# Substitutions in an antibody Fv directed at a bacterial UPF0033 domain-containing protein

Target, UPF0033 domain-containing protein: MSEKIDARGLSCPQPVVLVKKAIDKLGKGEIEVWVDTVTSKENVSRLARKAGFQISVEEKEREFLLKLSRG

Starting Fv: VH: QVQLQQSGAELAKPGASVNLSCKASGYDMDYNQLHWVKQRPGQGLEWIGYIIPDFDFTSYNQQFKDKATLTADKSSSTAYMQLSRLTYEDSSVYYCARKSYTGSEPGDYLQVWGTGTTVTVSS VL: DVLMTQIPLSLPVSLGDQASISCRSSQNLSEDSGHMYVEWYLQKPGQSPKLLIYKHSNKASGVPDRFSGSGSGTDFTLKISRVEAEDLGVYYCFQRGSDSITFGSGTKLEIK

Co-folded model of the target and the binder:
């Protein structure tokens, strides 16, 4: 299953909290997360790696799309 | 109506470590964050980092990542900061601070502050 | 990292004066991006900081009406319409929600 999260415009640490909630619900599947700061991209990536997700990051200008998957 | 109680003053020698604690009492929101702030005598505030005790997530100011270690014990509602390899520049008041419970949606602001813990590094 | 530069560093006043304190960020904290999480704190001597303003212009609970915040982009201002003795101390701006979390350098409001 896939989940989509738009965390642009949110202050620290809200992007991490949203992704953590999604990870806890999901089990297996994909999460797509939009963030718009380097700090959020780094923190969400760190959270996802610790939870065993594979991560790809697509950057467009100052925004980031993180695709998190755990099979 | 969270209240933060900080541990007492610390005297330490250069090179040592100290552990500071910050105990929350009263109602607290899920996934709340606890921030730590440094203030050297007669100087401004410096943000150290935060911890989200619910899942032990930390984020640090890069200047402090090799100095401070944040942990928490959710069962006792207590957060900890260890300062390592102390130098005279670590002599400061250290505050913990947390979001207020002011309504339905939590604000992203630090309304609840502890009274601070003074650390003195001296030979 | 986002730097928050406060001007002035010291602001001598007489009681009853209007006071204006500026804070400039090194990055644009545009309202459209939602990263205008700028806060103002007052620290009185011997006390912990107290929140005055959050989200650049909202007064925290219990803060007198003489305090107001404004700003956008890179420039943020705290105003006190009529300074009282209890207002003396050091004012800090603070930002979070951009690439870093930082305090401004502080502005000391003191009697002339």
């Amino acid at each position: 299953m896939s989940e989509k999260i738009d965390a642009r415009g949110l202050s620290c640490p809200q992007p991490v909290v949203l992704v953590k909630k999604a990870i806890d619900k999901l089990g297996k599947g994909e999460i797509e997360v939009w963030v718009d700061t380097v700090t959020s991209k780094e923190n969400v990536s760190r959270l996802a790696r610790k939870a065993g997700f594979q991560i790809s990051v697509e950057e467009k200008e100052r925004e980031f799309l993180l695709k998190l998957s755990r099979g | 109506q969270v209240q933060l109680q900080q541990s007492g003053a610390e005297l330490a020698k250069p090179g040592a470590s100290v552990n500071l604690s910050c105990k929350a009492s009263g109602y607290d929101m899920d996934y709340n964050q606890l921030h730590w702030v440094k203030q050297r005598p007669g100087q401004g505030l410096e943000w150290i980092g935060y911890i989200i005790p619910d899942f032990d997530f930390t984020s640090y100011n890069q200047q402090f990542k090799d100095k401070a270690t944040l942990t928490a014990d959710k069962s006792s509602s207590t957060a900890y900061m260890q300062l390592s390899r102390l130098t005279y520049e670590d002599s400061s008041v250290y505050y913990c601070a947390r979001k207020s419970y002011t309504g339905s949606e939590p604000g992203d602001y630090l309304q609840v502050w502890g009274t601070g813990t003074t650390v003195t590094v001296s030979s | 990292d986002v730097l928050m530069t406060q001007i002035p560093l010291s602001l001598p006043v007489s009681l009853g004066d209007q006071a204006s304190i500026s804070c400039r960020s090194s990055q644009n904290l545009s309202e459209d991006s939602g990263h205008m999480y700028v806060e103002w704190y007052l620290q009185k001597p011997g006390q912990s900081p107290k929140l005055l303003i959050y989200k650049h212009s909202n007064k925290a609970s219990g803060v007198p009406d003489r305090f107001s915040g404004s700003g956008s982009g890179t420039d943020f201002t705290l105003k006190i319409s009529r300074v009282e003795a209890e207002d003396l101390g050091v004012y800090y701006c603070f930002q979070r929600g951009s690439d870093s979390i930082t305090f401004g350098s502080g502005t000391k409001l003191e009697i002339k």

Numbering is sequential along each chain. Heavy-chain residues cover a helical target surface that includes P13, V16, V17 and L47, while light-chain residues meet the neighbouring loops around target G9, D36 and R62. All structures and changes in binding are computed, not measured. Each round starts from the running best and is compared with it.

## Round 1: heavy-chain F55→I/F57→M, light-chain S98→V

Heavy-chain F55 lies against target V16, K20 and L47, and F57 against target V16, N43, R46 and L47. Light-chain S98 grazes target T37 and T39. So modified, the Fv is predicted to bind far less readily. No reliable complex emerges; the two rings may provide coverage that aliphatic side chains cannot.

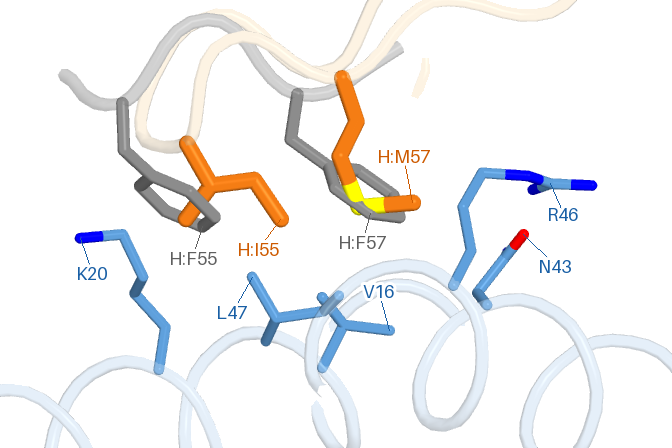
Heavy-chain F55→I/F57→M, old side chains gray and new ones orange, with target V16, K20, N43, R46 and L47 in blue. Only one of the repeated predictions is pictured each time, with dashes for its possible hydrogen bonds; the text counts only contacts that most of the models share.

## Round 2: heavy-chain F55→Q, light-chain D99→R

Heavy-chain F55 covers target V16 and L47; light-chain D99 hydrogen-bonds to target V38 and T39 and pairs with R62. Put simply, F55→Q/D99→R is expected to loosen binding. The pose is uncertain, but a polar amide on a hydrophobic patch and an arginine facing another arginine could both be costly.

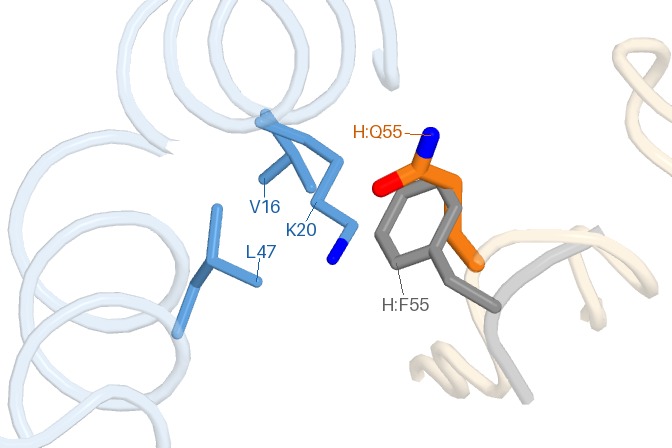
Heavy-chain F55→Q, overlaid on the earlier pose, with target V16, K20 and L47.

## Round 3: heavy-chain Q33→F/D108→Q

Heavy-chain Q33 rests on target P13, and heavy-chain D108 hydrogen-bonds to target S11. As a variant of the running best, this is a much weaker predicted binder. Without a dependable structure, crowding by the ring and loss of the carboxylate are only possible explanations.

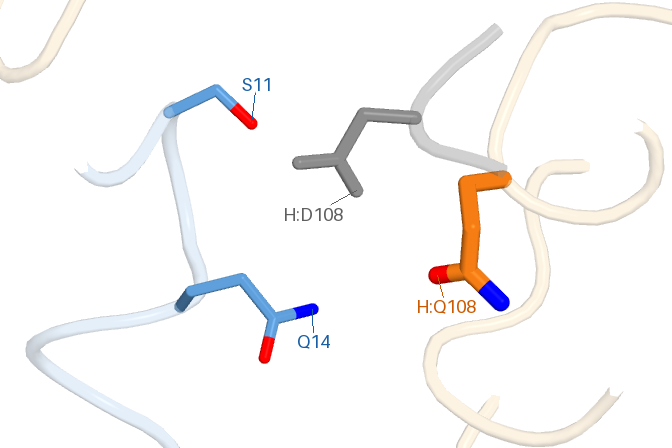
Heavy-chain D108→Q, overlaid on the earlier pose, with target S11 and Q14.

## Round 4: heavy-chain F57→V, light-chain Y37→I/I101→H

Heavy-chain F57 spans target V16, N43, R46 and L47. Light-chain Y37 hydrogen-bonds to the target G9 backbone and touches S11, while light-chain I101 brushes target C12. Predicted affinity after these substitutions is reduced. The Fv cannot be placed with confidence; short branched side chains probably lack the reach of the two aromatics.

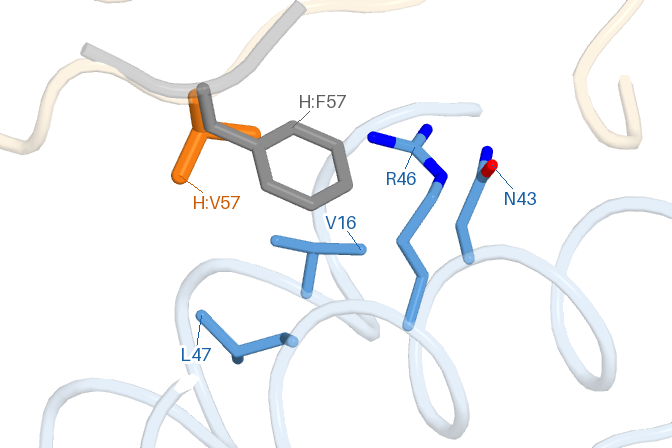
Heavy-chain F57→V, overlaid on the earlier pose, with target V16, N43, R46 and L47.

## Round 5: heavy-chain Y31→M/T58→I, light-chain Y37→F

Heavy-chain Y31 contacts target V17 and K21, the heavy-chain T58 backbone hydrogen-bonds to target R46, and light-chain Y37 bonds to target G9. With these changes, the Fv is modelled to bind much less readily. Its placement is unresolved. Phenylalanine lacks tyrosine's hydrogen-bonding hydroxyl, which may account for part of the loss.

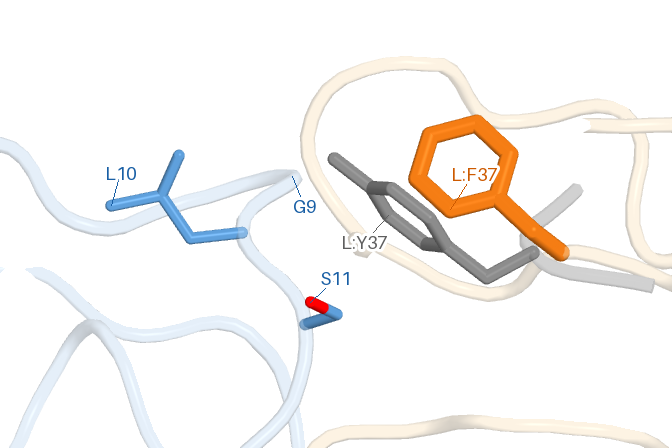
Light-chain Y37→F, overlaid on the earlier pose, with target G9, L10 and S11.

## Round 6: heavy-chain I52→T, light-chain S100→P/I101→P

Heavy-chain I52 sits against target P13; light-chain S100 and I101 skim target T39 and C12, respectively. In short, the variant is predicted to stick far less tightly. No trustworthy pose results. Consecutive prolines may distort CDR-L3, and threonine offers less hydrophobic surface.

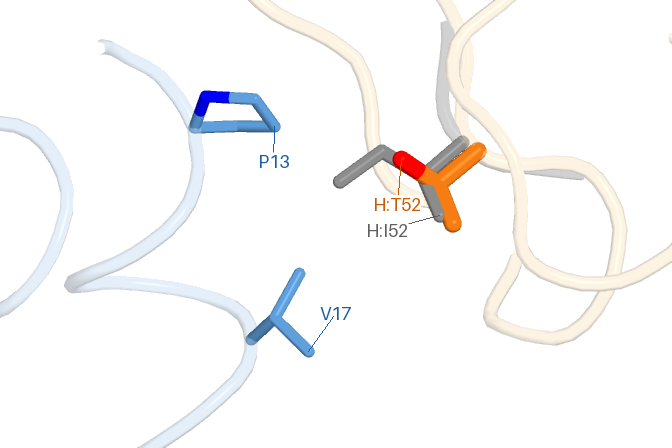
Heavy-chain I52→T, overlaid on the earlier pose, with target P13 and V17.

## Round 7: heavy-chain Q33→V, light-chain Y37→W/G97→L

Heavy-chain Q33 touches target P13, light-chain Y37 engages target G9 and S11, and light-chain G97 has no stable contact. Relative to the running best, this is a much stronger predicted binder, and all three substitutions are carried forward.

Valine retains the target P13 contact, tryptophan keeps the G9 backbone bond and adds L10, and leucine reaches G9. Elsewhere, heavy-chain Y50 and D108 gain contacts with target C12 and P13, respectively, and light-chain D1 hydrogen-bonds to target T39. Fuller packing around the target's G9–P13 loop probably helps, although no single substitution can be credited.

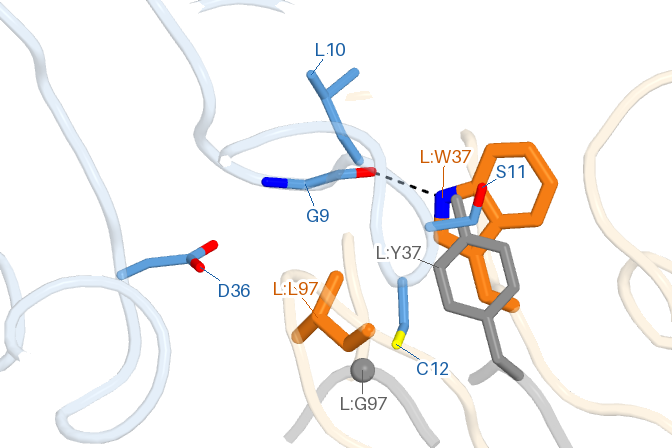
Light-chain Y37→W/G97→L with target G9, L10, S11, C12 and D36.

## Round 8: heavy-chain D108→I, light-chain S100→I

Heavy-chain D108 now touches target P13 and hydrogen-bonds to Q14; light-chain S100 lightly contacts target C12 and T39. Computed affinity after D108→I/S100→I falls sharply. The geometry is uncertain, but together with round 3 this suggests a preference for a short acidic side chain at heavy-chain 108.

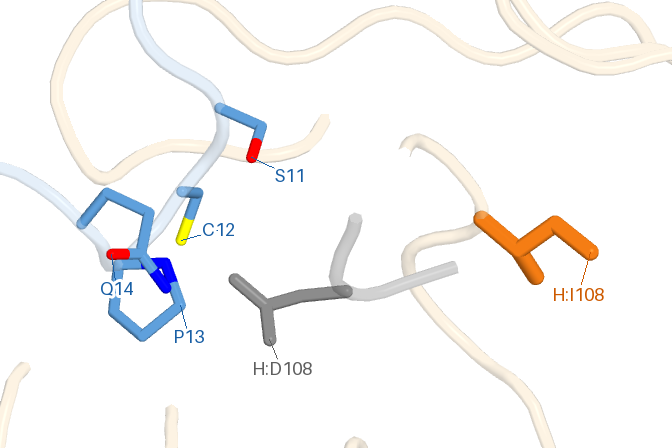
Heavy-chain D108→I, overlaid on the earlier pose, with target S11 through Q14.

## Round 9: heavy-chain F57→L, light-chain S98→D

Heavy-chain F57 still covers the target V16/L47 patch. Light-chain S98 now makes backbone hydrogen bonds with target L10 and C12, bonds to D36 and touches T37. Carrying F57→L/S98→D, the Fv is expected to bind far less readily. No clear pose is found; the new aspartate may repel target D36, and leucine may fill the ring's space poorly.

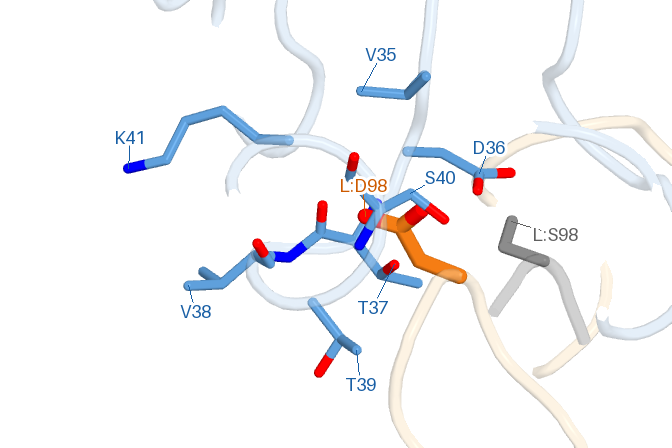
Light-chain S98→D, overlaid on the earlier pose, with target V35 through K41.

## Round 10: heavy-chain E105→A, light-chain E31→S/W37→Y

Neither glutamate contacts the target consistently, while light-chain W37 engages target G9, L10 and S11. Put simply, these substitutions tighten predicted binding, and the variant becomes the running best.

The pose shifts. The restored tyrosine hydrogen-bonds to target D36 and the G9 and L10 backbones, and also lies against S11 and T37. Light-chain S31 grazes target R62, and heavy-chain A105 has no regular partner. Heavy-chain Y31 gains a hydrogen bond to target D24, while heavy-chain D108 trades its bond to target Q14 for one to S11. The richer tyrosine network may explain the gain, but so may removing two negative charges.

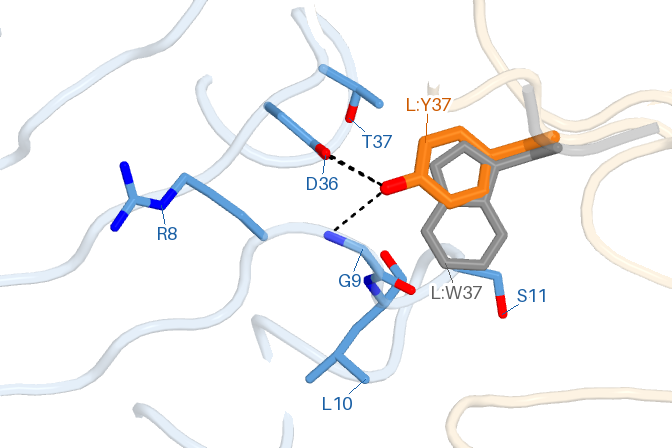
Light-chain W37→Y, the old binder overlaid on the new pose, with target R8 through S11, D36 and T37.

## Round 11: heavy-chain F55→H/D56→Y/F57→Y

The two phenylalanines share target V16 and L47, and heavy-chain D56 just reaches target K50. As a variant of the running best, this is a far weaker binder in the prediction. No convincing complex is obtained. Aromatic character alone may be insufficient if the rings are more polar, though D56→Y could also be responsible.

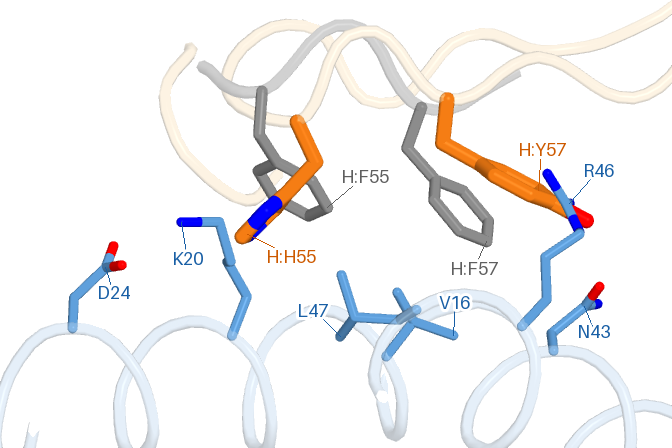
Heavy-chain F55→H/F57→Y, overlaid on the earlier pose, with target V16, K20, D24, N43, R46 and L47.

## Round 12: heavy-chain F55→V, light-chain L97→I/D99→N

Heavy-chain F55 contacts target V16, K20 and L47. The light-chain L97 and D99 backbones hydrogen-bond to target T39, with the leucine against target T37 and the aspartate near the like-charged target E42. Modelled affinity after these substitutions is greatly reduced. The pose is undetermined; any relief of repulsion seems outweighed, perhaps by loss of the phenyl ring.

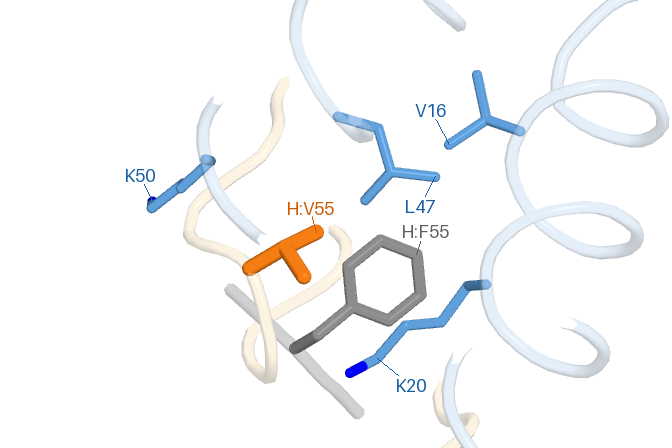
Heavy-chain F55→V with target V16, K20, L47 and K50.

## Round 13: light-chain D32→S/Y37→W

Light-chain D32 forms a salt bridge with target R62, and light-chain Y37 bonds to target G9, L10 and D36. So altered, the Fv is predicted to bind about as before, and the running best is retained.

The pose shifts, leaving serine in marginal contact with target R8 and G9. Tryptophan keeps only the G9 bond of the three, but heavy-chain S59 and D108 regain bonds to target N43 and Q14, respectively. Gains and losses plausibly cancel.

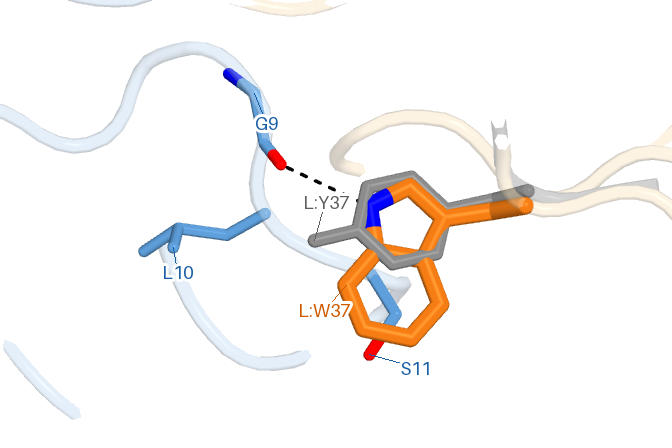
Light-chain Y37→W, the old binder overlaid on the new pose, with target G9, L10 and S11.

## Round 14: heavy-chain Y31→I, light-chain S31→N

Heavy-chain Y31 lies across target V17, K20 and K21 and hydrogen-bonds to D24; light-chain S31 brushes target R62. In brief, Y31→I/S31→N is expected to make the Fv stick much less tightly.

Isoleucine reaches only target V17. Asparagine bonds to the target D36 backbone, but light-chain D32 loses its salt bridge and approaches the acidic target E61. Both reduced helix coverage and poorer charge pairing probably contribute.

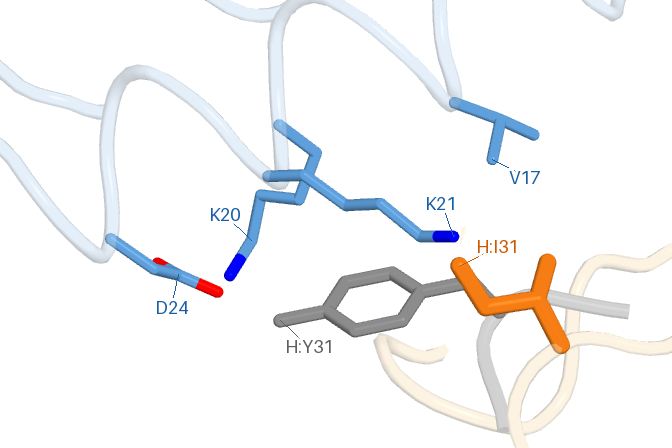
Heavy-chain Y31→I with target V17, K20, K21 and D24.

## Round 15: heavy-chain I52→L, light-chain S31→W/S98→R

Heavy-chain I52 skims target P13, V16 and V17, light-chain S31 grazes target R62, and the light-chain S98 backbone bonds to target T39. Against the running best, this variant is a weaker predicted binder.

Leucine meets target K20 and tryptophan hydrogen-bonds to target D36, but the arginine sits near target R62. The light-chain D32 salt bridge disappears, and heavy-chain Y31 and F55 lose target V17 and V16, respectively. Repulsion and displaced packing may outweigh the new contacts.

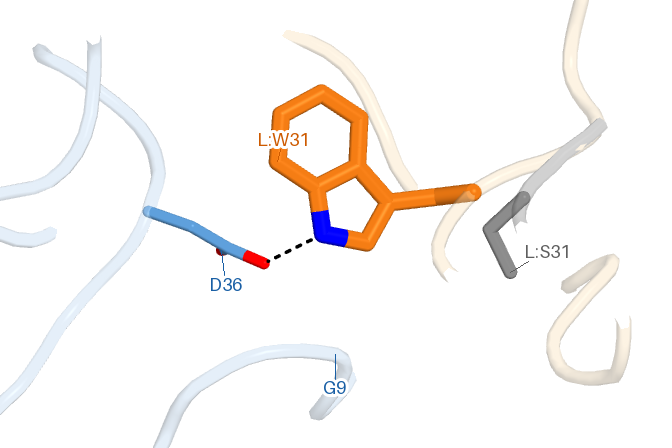
Light-chain S31→W, the old binder overlaid on the new pose, with target G9 and D36.

## Round 16: heavy-chain Y101→I, light-chain I101→K

Heavy-chain Y101 has no persistent target contact, and light-chain I101 rests on target C12. Predicted affinity after these substitutions is improved, and both are kept.

The new isoleucine likewise lacks a stable contact, and lysine only brushes target C12. Light-chain D99 gains packing against target T39 and a hydrogen bond to N43, while backbone bonds from heavy-chain D108 and light-chain S98 are lost. These contacts do not clearly explain the gain.

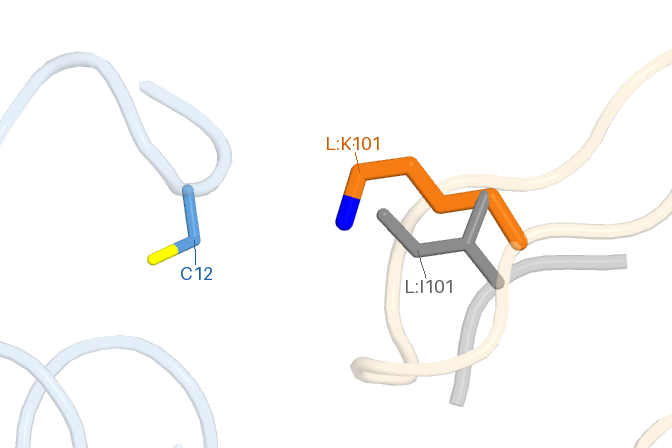
Light-chain I101→K with target C12.

## Heavy-chain Q33→V/Y101→I/E105→A with light-chain E31→S/G97→L/I101→K

The overall best design, from round 16: VH: QVQLQQSGAELAKPGASVNLSCKASGYDMDYNVLHWVKQRPGQGLEWIGYIIPDFDFTSYNQQFKDKATLTADKSSSTAYMQLSRLTYEDSSVYYCARKSITGSAPGDYLQVWGTGTTVTVSS VL: DVLMTQIPLSLPVSLGDQASISCRSSQNLSSDSGHMYVEWYLQKPGQSPKLLIYKHSNKASGVPDRFSGSGSGTDFTLKISRVEAEDLGVYYCFQRLSDSKTFGSGTKLEIK

It is predicted to bind far better than the starting Fv, with a confidently modelled interface.

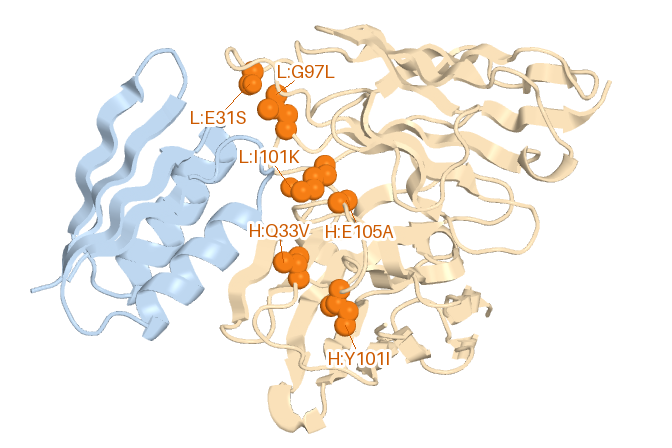
The whole final complex, target pale blue and Fv pale orange, with side chains that differ from the start as orange spheres.

On the target's helices, the predictions favor phenylalanine at heavy-chain 55 and 57, over target V16 and L47, and tyrosine at heavy-chain 31, spanning target V17 to D24. Heavy-chain V33, Y50 and D108 surround target P13.

At the target's loops, they favor a hydrogen-bond-donating aromatic at light-chain 37, either tyrosine or tryptophan, to reach the target G9 backbone. Light-chain L97 supplies hydrophobic contact with target T37, while acidic light-chain D32 and D99 hydrogen-bond to target R62 and N43, respectively.

Because every round combines substitutions, these preferences are inferences. The predictions argue against shrinking the heavy-chain aromatics at 31, 55 and 57, making the phenylalanines more polar, replacing heavy-chain D108, putting consecutive prolines in CDR-L3, and introducing like charges beside target D36 or R62.